Designing a minibinder against Suppressor of tumorigenicity 7 protein

The binder covers a mostly helical surface of Suppressor of tumorigenicity 7 protein, running from a patch where arginines border nonpolar side chains to a largely hydrophobic stretch at the end of the sequence shown.

Target sequence: MDRCATAYILLAEEEATTIAEAEKLFKQALKAGDGCYRRSQQLQHHGSQYEAQHRRDTNVLVYIKRRLAMCARRLGRTREAVKMMRDVSFNLCLGTVAMHLT

Starting binder, with 92 residues and four helices: DSSLQEAIDVIIASIEAEKEFLPDDDDDDDDDDLYEELKEDIKLLIAILEGLAKLEEEGKPFTKEDFREVIKNVPGDEENDKDADAALEDLQ

Modelled complex:
Amino acid sequence: MDRCATAYILLAEEEATTIAEAEKLFKQALKAGDGCYRRSQQLQHHGSQYEAQHRRDTNVLVYIKRRLAMCARRLGRTREAVKMMRDVSFNLCLGTVAMHLT
Amino acid sequence: DSSLQEAIDVIIASIEAEKEFLPDDDDDDDDDDLYEELKEDIKLLIAILEGLAKLEEEGKPFTKEDFREVIKNVPGDEENDKDADAALEDLQ
């Protein structure tokens, strides 16, 4: 599952020749990465190896969403791009911080 | 254990990413209001970072009340409070 997201990231970064093409590939990466993230989120309480996998899946998802925000901005969709950047910070990054709460 | 350090690193990365996303110069385009939202987000993230760093220095755990107090003390709009409350709600 995380290999599928990584493959789409590489295609977007190495093969895409336009911003719109890269965005389409990052959207496919997002679909795959979201699936991995949700599955590892459900399993993370079952051991340290699952916690480590969830951290990796979170990092991959954060990367994909930031790349998508940059694509949207370059394509002139600034409101969408800002919303996406805020979503990453408040839903993924603060969510990770919140997991360290007592 | 580096648990609190990991949270600190995540917040730093978020601040850096949002700063890189902002334009370098003050532009006259219509999007200035949208970028102001990100600038306010950066202020909130810095306040959270300072709170985390203080707790790490003291060797104290990071509680939900500590998180709420940091957010309450950040001057900003009510939308930041709602976003932070939503993140805390996911833990319940």
């Amino acid at each position: 599952m995380d290999r599928c997201a990584t493959a789409y990231i590489l295609l977007a970064e190495e093969e895409a020749t336009t911003i719109a093409e890269a965005e389409k590939l990052f959207k496919q990466a997002l679909k795959a990465g979201d699936g991995c993230y949700r599955r590892s989120q459900q399993l993370q309480h079952h051991g340290s190896q699952y916690e480590a996998q969830h951290r990796r899946d979170t990092n991959v998802l954060v990367y994909i969403k930031r790349r998508l925000a940059m694509c949207a901005r370059r394509l002139g969709r600034t409101r969408e791009a800002v919303k996406m950047m805020r979503d990453v910070s408040f839903n993924l990054c603060l969510g990770t911080v919140a997991m360290h709460l007592t | 254990d580096s648990s609190l350090q990991e949270a600190i690193d995540v917040i730093i990365a978020s601040i850096e990413a949002e700063k890189e996303f902002l334009p370098d110069d003050d532009d006259d385009d219509d999007d200035d209001d949208l970028y102001e939202e990100l600038k306010e987000d950066i202020k909130l993230l810095i306040a959270i970072l300072e709170g985390l760093a203080k707790l790490e220095e003291e060797g104290k755990p990071f509680t939900k009340e500590d998180f709420r107090e940091v957010i309450k003390n950040v001057p900003g709009d009510e939308e930041n409070d709602k976003d932070a409350d939503a993140a805390l709600e996911d833990l319940q």

All structures and binding outcomes described here come from computation, not measurement. Each step makes substitutions in the reference, the best design so far, and they carry forward only if the variant becomes the new reference. Residues belong to the binder unless marked as the target's.

1. What follows from changing Ser3 to Thr, Phe21 to Trp and Phe67 to Gln? The variant is far inferior by the score and cannot be placed reliably on the target. In the reference, Phe21 of helix 1 nestles among target Ala69, Met70, Arg73, Ala81, Val82 and Met85, Phe67 rests on target Leu94, and Ser3 hydrogen-bonds to target His100. Tryptophan may be too bulky and glutamine too polar, but their effects cannot be separated.

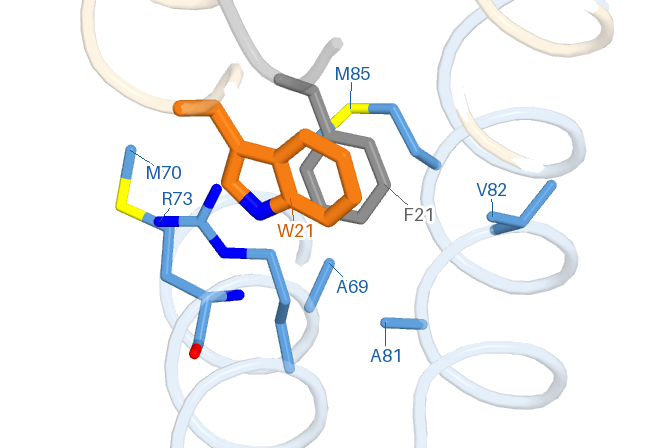
Phe21 to Trp, with the old side chain gray, the new one orange, and target residues including Met70, Arg73 and Met85 blue. In every panel, a dashed line is a polar contact in that particular model; the text counts only contacts that most of the models share.

2. How do Glu6 to Lys and Glu18 to Asp, both in helix 1, fare? By the score they are about level with the reference, which stays. Position 6 trades a salt bridge with target Arg55 for packing against target His100, while the shorter Asp18 keeps the hydrogen bond to target Ser89.

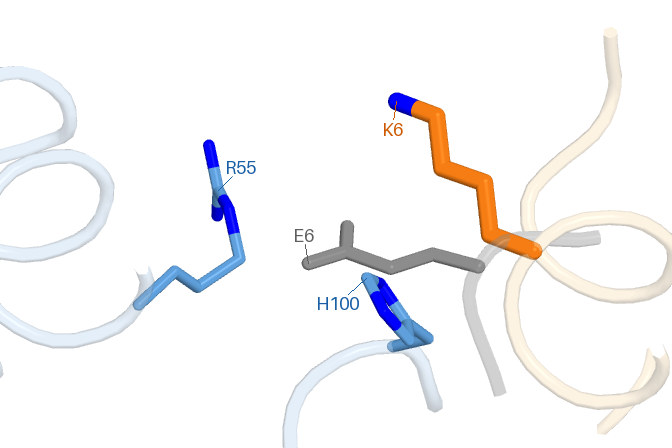
Glu6 to Lys, with target Arg55 and His100.

3. What is the effect of Glu20 to Leu with Phe62 to Tyr? This pair is inferior by the score. Position 20 only grazes target Arg73 either way. Loop residue 62 keeps target Leu101 but loses target Val97 and a backbone hydrogen bond to target Thr102, and Lys64 leaves target Leu101. The added hydroxyl may disturb this hydrophobic corner.

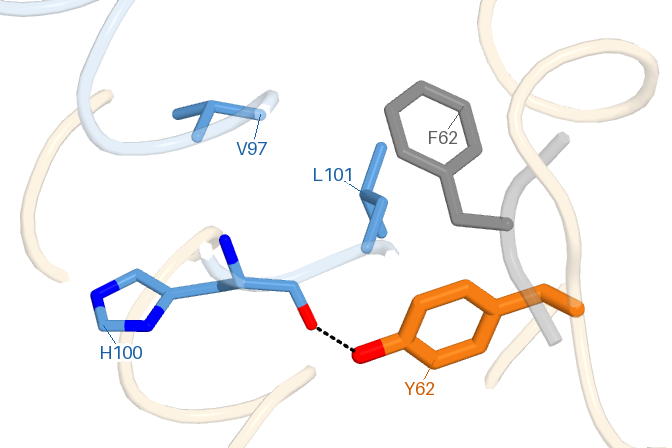
Phe62 to Tyr, with target Val97, His100 and Leu101.

4. Where do Pro61 to Arg and Lys64 to Ile leave the design? It is inferior by the score. Loop residue 61 now only brushes target Thr102, and position 64 in helix 3 no longer lies against target Leu101. Lysine's long hydrocarbon stem may reach a surface that the shorter, branched isoleucine cannot, and removing proline may loosen the loop.

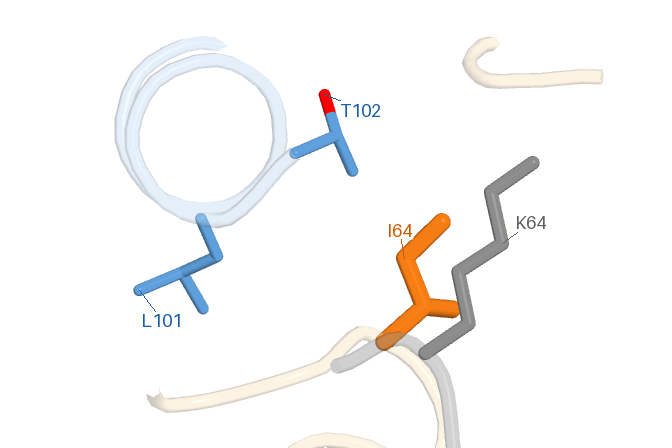
Lys64 to Ile, with target Leu101 and Thr102.

5. What comes of Glu20 to Gln, Asp28 to Glu and Leu34 to Glu? The variant is superior by the score and becomes the reference. Gln20 still skims target Arg73, and loop residue 28 has no lasting contact. In helix 2, Glu34 keeps the packing on target Thr78 but not on target Arg79. These contacts do not explain the gain.

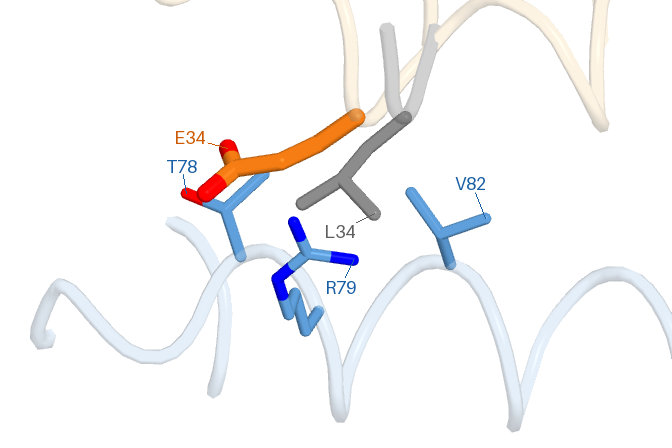
Leu34 to Glu, with target Thr78, Arg79 and Val82.

6. How does the design respond to Ser3 to Glu, Ile15 to Leu and Phe67 to Met? It proves far inferior by the score, with no dependable bound arrangement. In the reference, Ser3 meets target His100, Phe67 in helix 3 covers target Leu94 and Leu101, and Ile15 has no steady target partner. Either lost contacts or altered packing within the binder could be responsible.

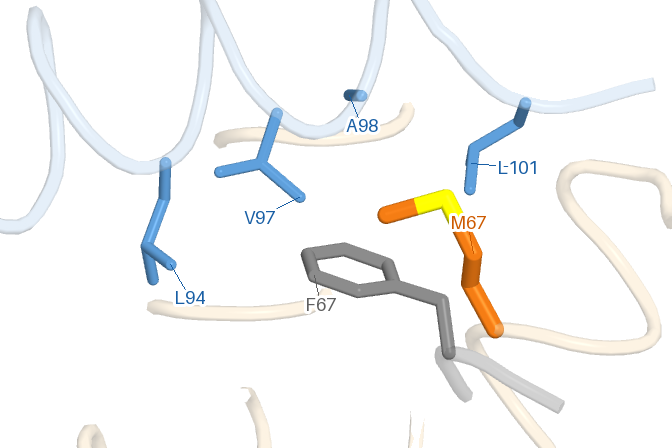
Phe67 to Met, overlaid on the reference pose, with target Leu94, Val97, Ala98 and Leu101.

7. What about Ala13 to Asp, Glu18 to Gly and Leu91 to Lys? By the score, the set is inferior. Position 13 stays at the fringe of target Arg66. Glycine has no side chain to hydrogen-bond with target Ser89 and tends to destabilize helices, while Lys91 in helix 4 gives up leucine's packing on target Ala98 and Met99. Either loss could contribute.

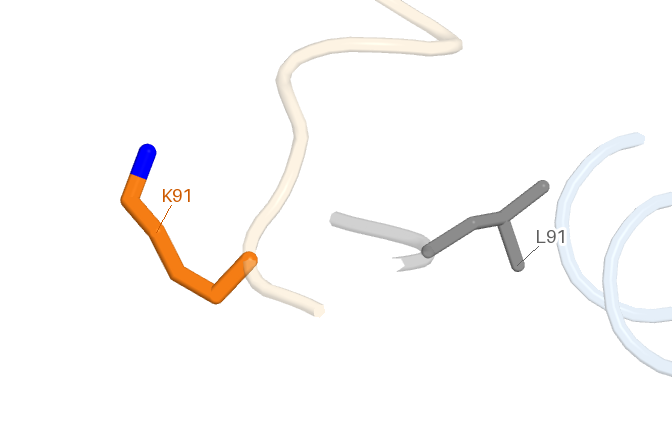
Leu91 to Lys, with the old binder overlaid on the new pose and no target residue near enough to draw.

8. How do Ser14 to Asn, Ile15 to Leu and Arg68 to Phe compare with the reference? They are far inferior by the score, and the binder's placement is uncertain. Of the original residues, only Ser14 has a steady contact, a hydrogen bond to target Ser89. Leu15 also appears in step 6, which casts suspicion on it without isolating it.

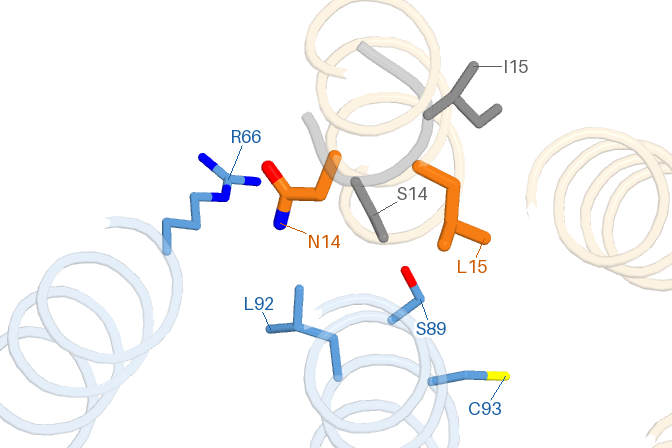
Ser14 to Asn and Ile15 to Leu, with target Arg66, Ser89, Leu92 and Cys93.

9. What happens with Phe21 to Trp and Asp77 to Gln? The result is far inferior by the score, and no trustworthy pose emerges. Loop residue Asp77 has no regular target contact, whereas Phe21 fills the pocket around target Met70 and Met85. Together with step 1, this suggests that the larger indole ring does not fit.

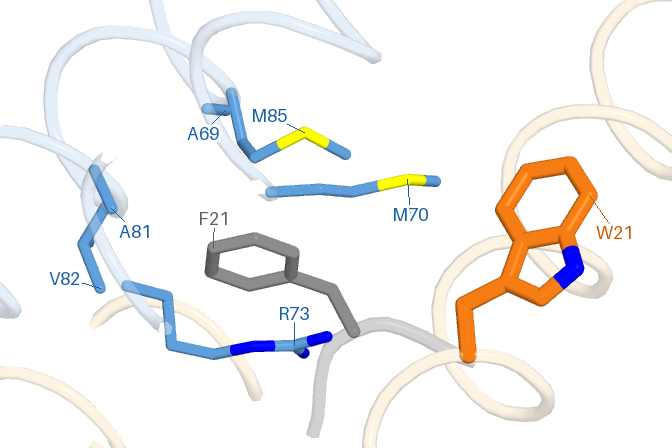
Phe21 to Trp, overlaid on the reference pose, with target residues including Met70, Arg73 and Met85.

10. What do Ser14 to Asn, Phe62 to Val and Ala87 to Phe produce? A design that is superior by the score, so all three carry forward. The amide of Asn14 hydrogen-bonds to target Arg66 as well as target Ser89, and the residue packs against target Cys93. Phe87 in helix 4 reaches target Leu94 and Gly95, where glycine's missing side chain plausibly leaves room for a ring. Val62 keeps target Leu101. The gain comes despite losing the backbone bond to target Thr102 and Asp41's salt bridge to target Arg86.

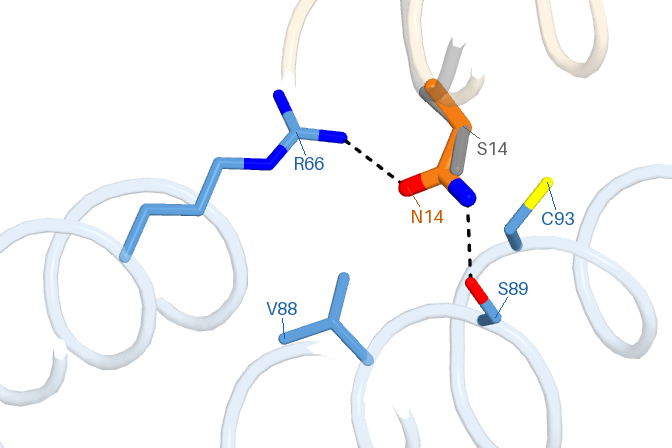
Ser14 to Asn, with target Arg66, Val88, Ser89 and Cys93.

11. How does Ala17 to Pro with Asn80 to Ile turn out? Far inferior by the score, this variant has no convincing placement. In the reference, Ala17 lies against target Arg66 and Asn80 hydrogen-bonds to target Arg86. Proline probably distorts helix 1, and an isoleucine side chain in helix 4 cannot form hydrogen bonds, so both are suspects.

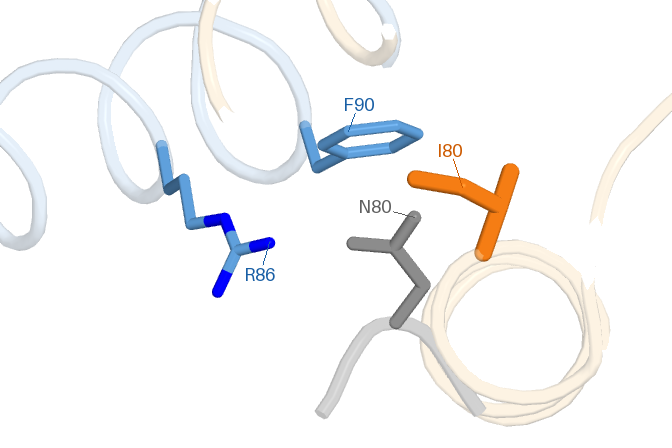
Asn80 to Ile, with target Arg86 and Phe90.

12. What results from Ile11 to Asn, Tyr35 to Phe and Ala53 to Lys? The combination is far inferior by the score. Asn11 keeps target Val97 and adds target Cys93 and a hydrogen bond to target Thr96, Phe35 adds target Arg73, and Lys53 stays off the interface. Elsewhere, Glu6 loses target His100 and Val10 loses target Cys93. An amide on a hydrophobic surface may cost more than its new contacts return.

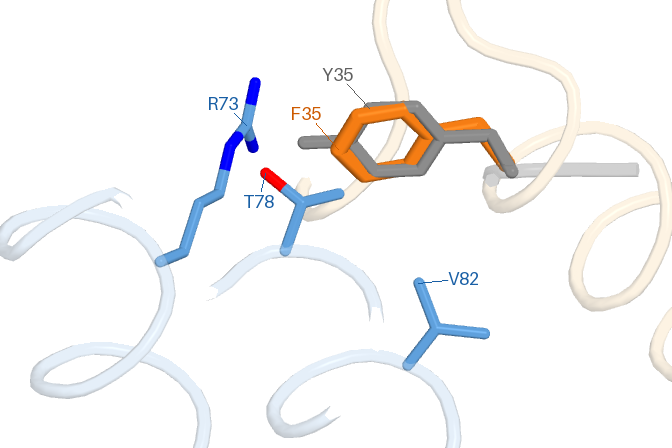
Tyr35 to Phe, with target Arg73, Thr78 and Val82.

13. Where does a variant with Glu6 to Tyr and Phe21 to Arg stand? By the score it is far inferior. Position 6 moves from target His100 to target Arg55 and Thr96. Arg21 retains the backbone hydrogen bond to target Arg73 but none of the ring's packing. A positive charge probably suits neither the nonpolar pocket nor the arginine at its rim.

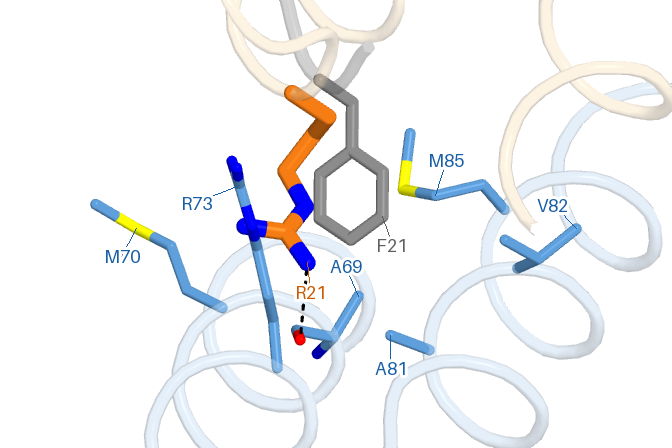
Phe21 to Arg, with target Ala69, Met70, Arg73, Ala81, Val82 and Met85.

14. What is the outcome of Ile11 to Asn, Tyr35 to Leu and Ala84 to Ile? These substitutions are far inferior by the score. Asn11 leaves target Val97 for target Cys93 and Thr96, Leu35 loses tyrosine's hold on target Thr78 and Val82, and position 84 loses a faint touch on target Phe90. As in step 12, Leu4 replaces Glu6 against target His100, hinting that Asn11 changes how helix 1 sits.

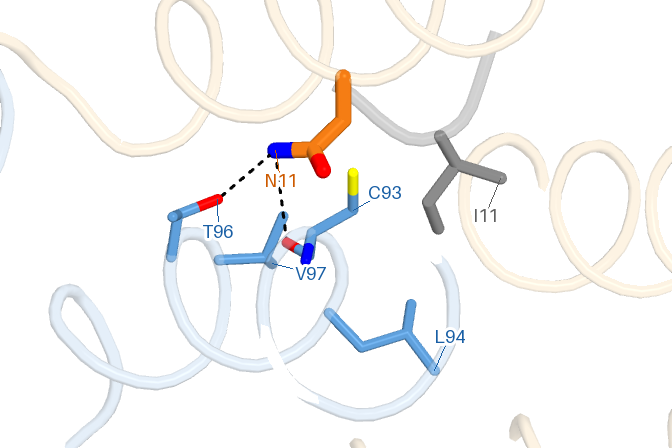
Ile11 to Asn, with target Cys93, Leu94, Thr96 and Val97.

15. How do Glu6 to Ala, Ala7 to His and Glu18 to Asp perform? The design is far inferior by the score, and its pose shifts. Ala6 loses target His100, and position 7 moves from target Val97 to target Met99. Asp18 keeps its bond to target Ser89 and adds a salt bridge to target Arg66. Since Asp18 is tolerated in step 2, the other substitutions are likelier causes, perhaps through histidine crowding a space sized for alanine.

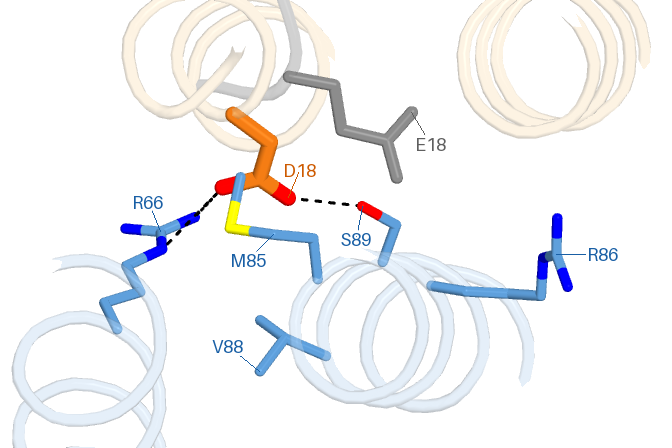
Glu18 to Asp, with target residues including Arg66, Met85 and Ser89.

16. What follows Glu18 to Ala, Leu44 to Gln and Leu45 to Val? The outcome is far inferior by the score. Ala18 cannot hydrogen-bond to target Ser89, polar Gln44 in helix 2 retains little of leucine's packing on target Phe90, and position 45 stays marginal. Steps 7 and 16 both remove the bond from position 18, which suggests that it matters, though neither tests it alone.

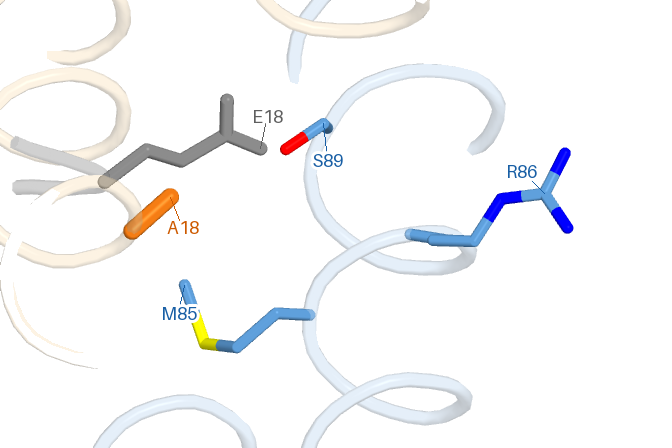
Glu18 to Ala, with target Met85, Arg86 and Ser89.

17. What do Asp41 to Leu and Leu45 to Gln, both in helix 2, bring? The pair is superior by the score and gives the new reference. Leu41 gives up a hydrogen bond to target Ser89 but packs across target Arg86, Ser89 and Phe90, while Gln45 hardly reaches the target. Ile11 also gains target Leu94. With Asp41's salt bridge gone since step 10, a nonpolar side chain plausibly fits better than an unpaired charge.

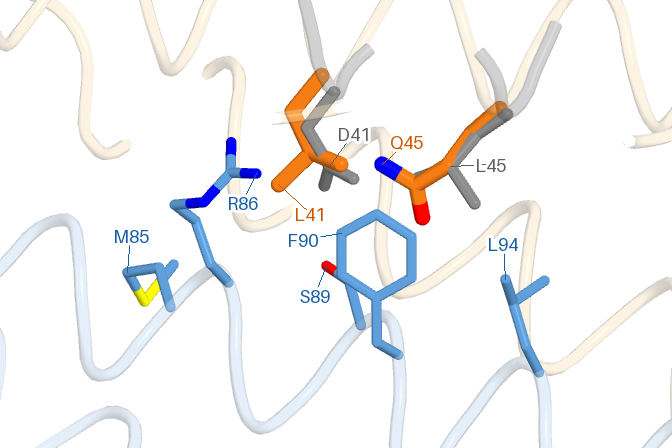
Asp41 to Leu and Leu45 to Gln, with target residues including Arg86, Ser89 and Phe90.

18. How do Ala47 to Gln, Phe67 to Met and Asp83 to Glu affect the design? They leave it far inferior by the score. Position 47 stays clear of the target. Met67 keeps target Val97 and meets target His100 but loses target Leu94, Ala98 and Leu101. In helix 4, the longer Glu83 loses the salt bridge to target Arg86 and sits near target Asp87, where like charges probably repel.

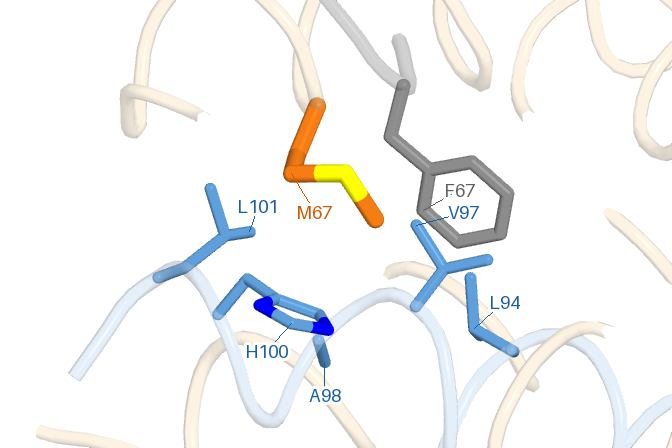
Phe67 to Met, with target Leu94, Val97, Ala98, His100 and Leu101.

19. What happens when Lys64 to Met accompanies Phe67 to Met? The variant is inferior by the score. Met64 preserves the contact with target Leu101, while Met67 holds target Val97 and Leu101 but loses target Leu94 and Ala98. A flexible chain seems to cover this patch less well than a ring. The milder decline suggests that the other substitutions in step 18 add a cost of their own.

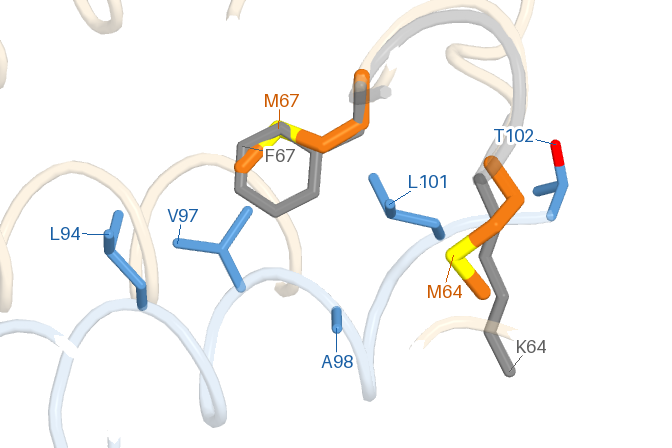
Phe67 to Met and Lys64 to Met, with target Leu94, Val97, Ala98, Leu101 and Thr102.

The best design overall comes from step 17. It is far superior to the start by the score, and its interface is predicted with confidence. It carries Glu20 to Gln, Asp28 to Glu and Leu34 to Glu from step 5; Ser14 to Asn, Phe62 to Val and Ala87 to Phe from step 10; and Asp41 to Leu and Leu45 to Gln from step 17.

Final binder: DSSLQEAIDVIIANIEAEKQFLPDDDDEDDDDDEYEELKELIKLQIAILEGLAKLEEEGKPVTKEDFREVIKNVPGDEENDKDADAFLEDLQ

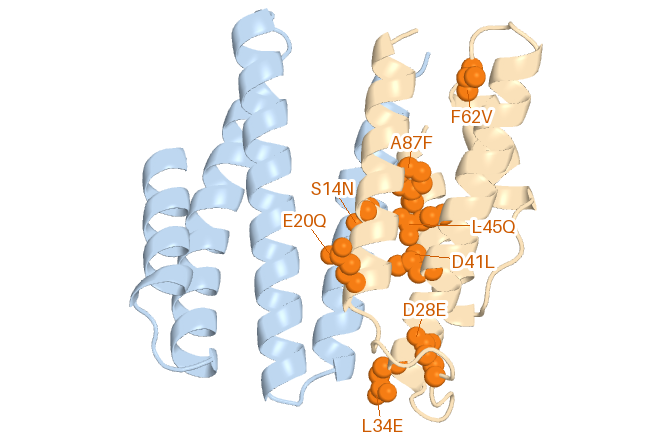
The final complex, with the target pale blue, the binder pale orange and side chains that differ from the start as orange spheres.

Against this target, the predictions favor closely fitted nonpolar side chains: Phe21 in the pocket by target Met70 and Met85, Leu41 and Leu44 against target Phe90, and Ile11, Phe67 and Phe87 along the stretch from target Leu94 to Leu101. A small Ala7, an aromatic Tyr35 and a long side chain at 64 complete the packing. The favored polar contacts link Asn14 to target Arg66 and Ser89, an acid at 18 to target Ser89, and Asn80 and Asp83 to target Arg86.

Because the substitutions come in groups, each individual preference is an inference. With that limit, the predictions favor avoiding tryptophan or arginine at 21, polar residues at 11 and 44, bulk at 7, leucine at 15, proline within helix 1, a longer acid at 83, and removal of the ring at 67.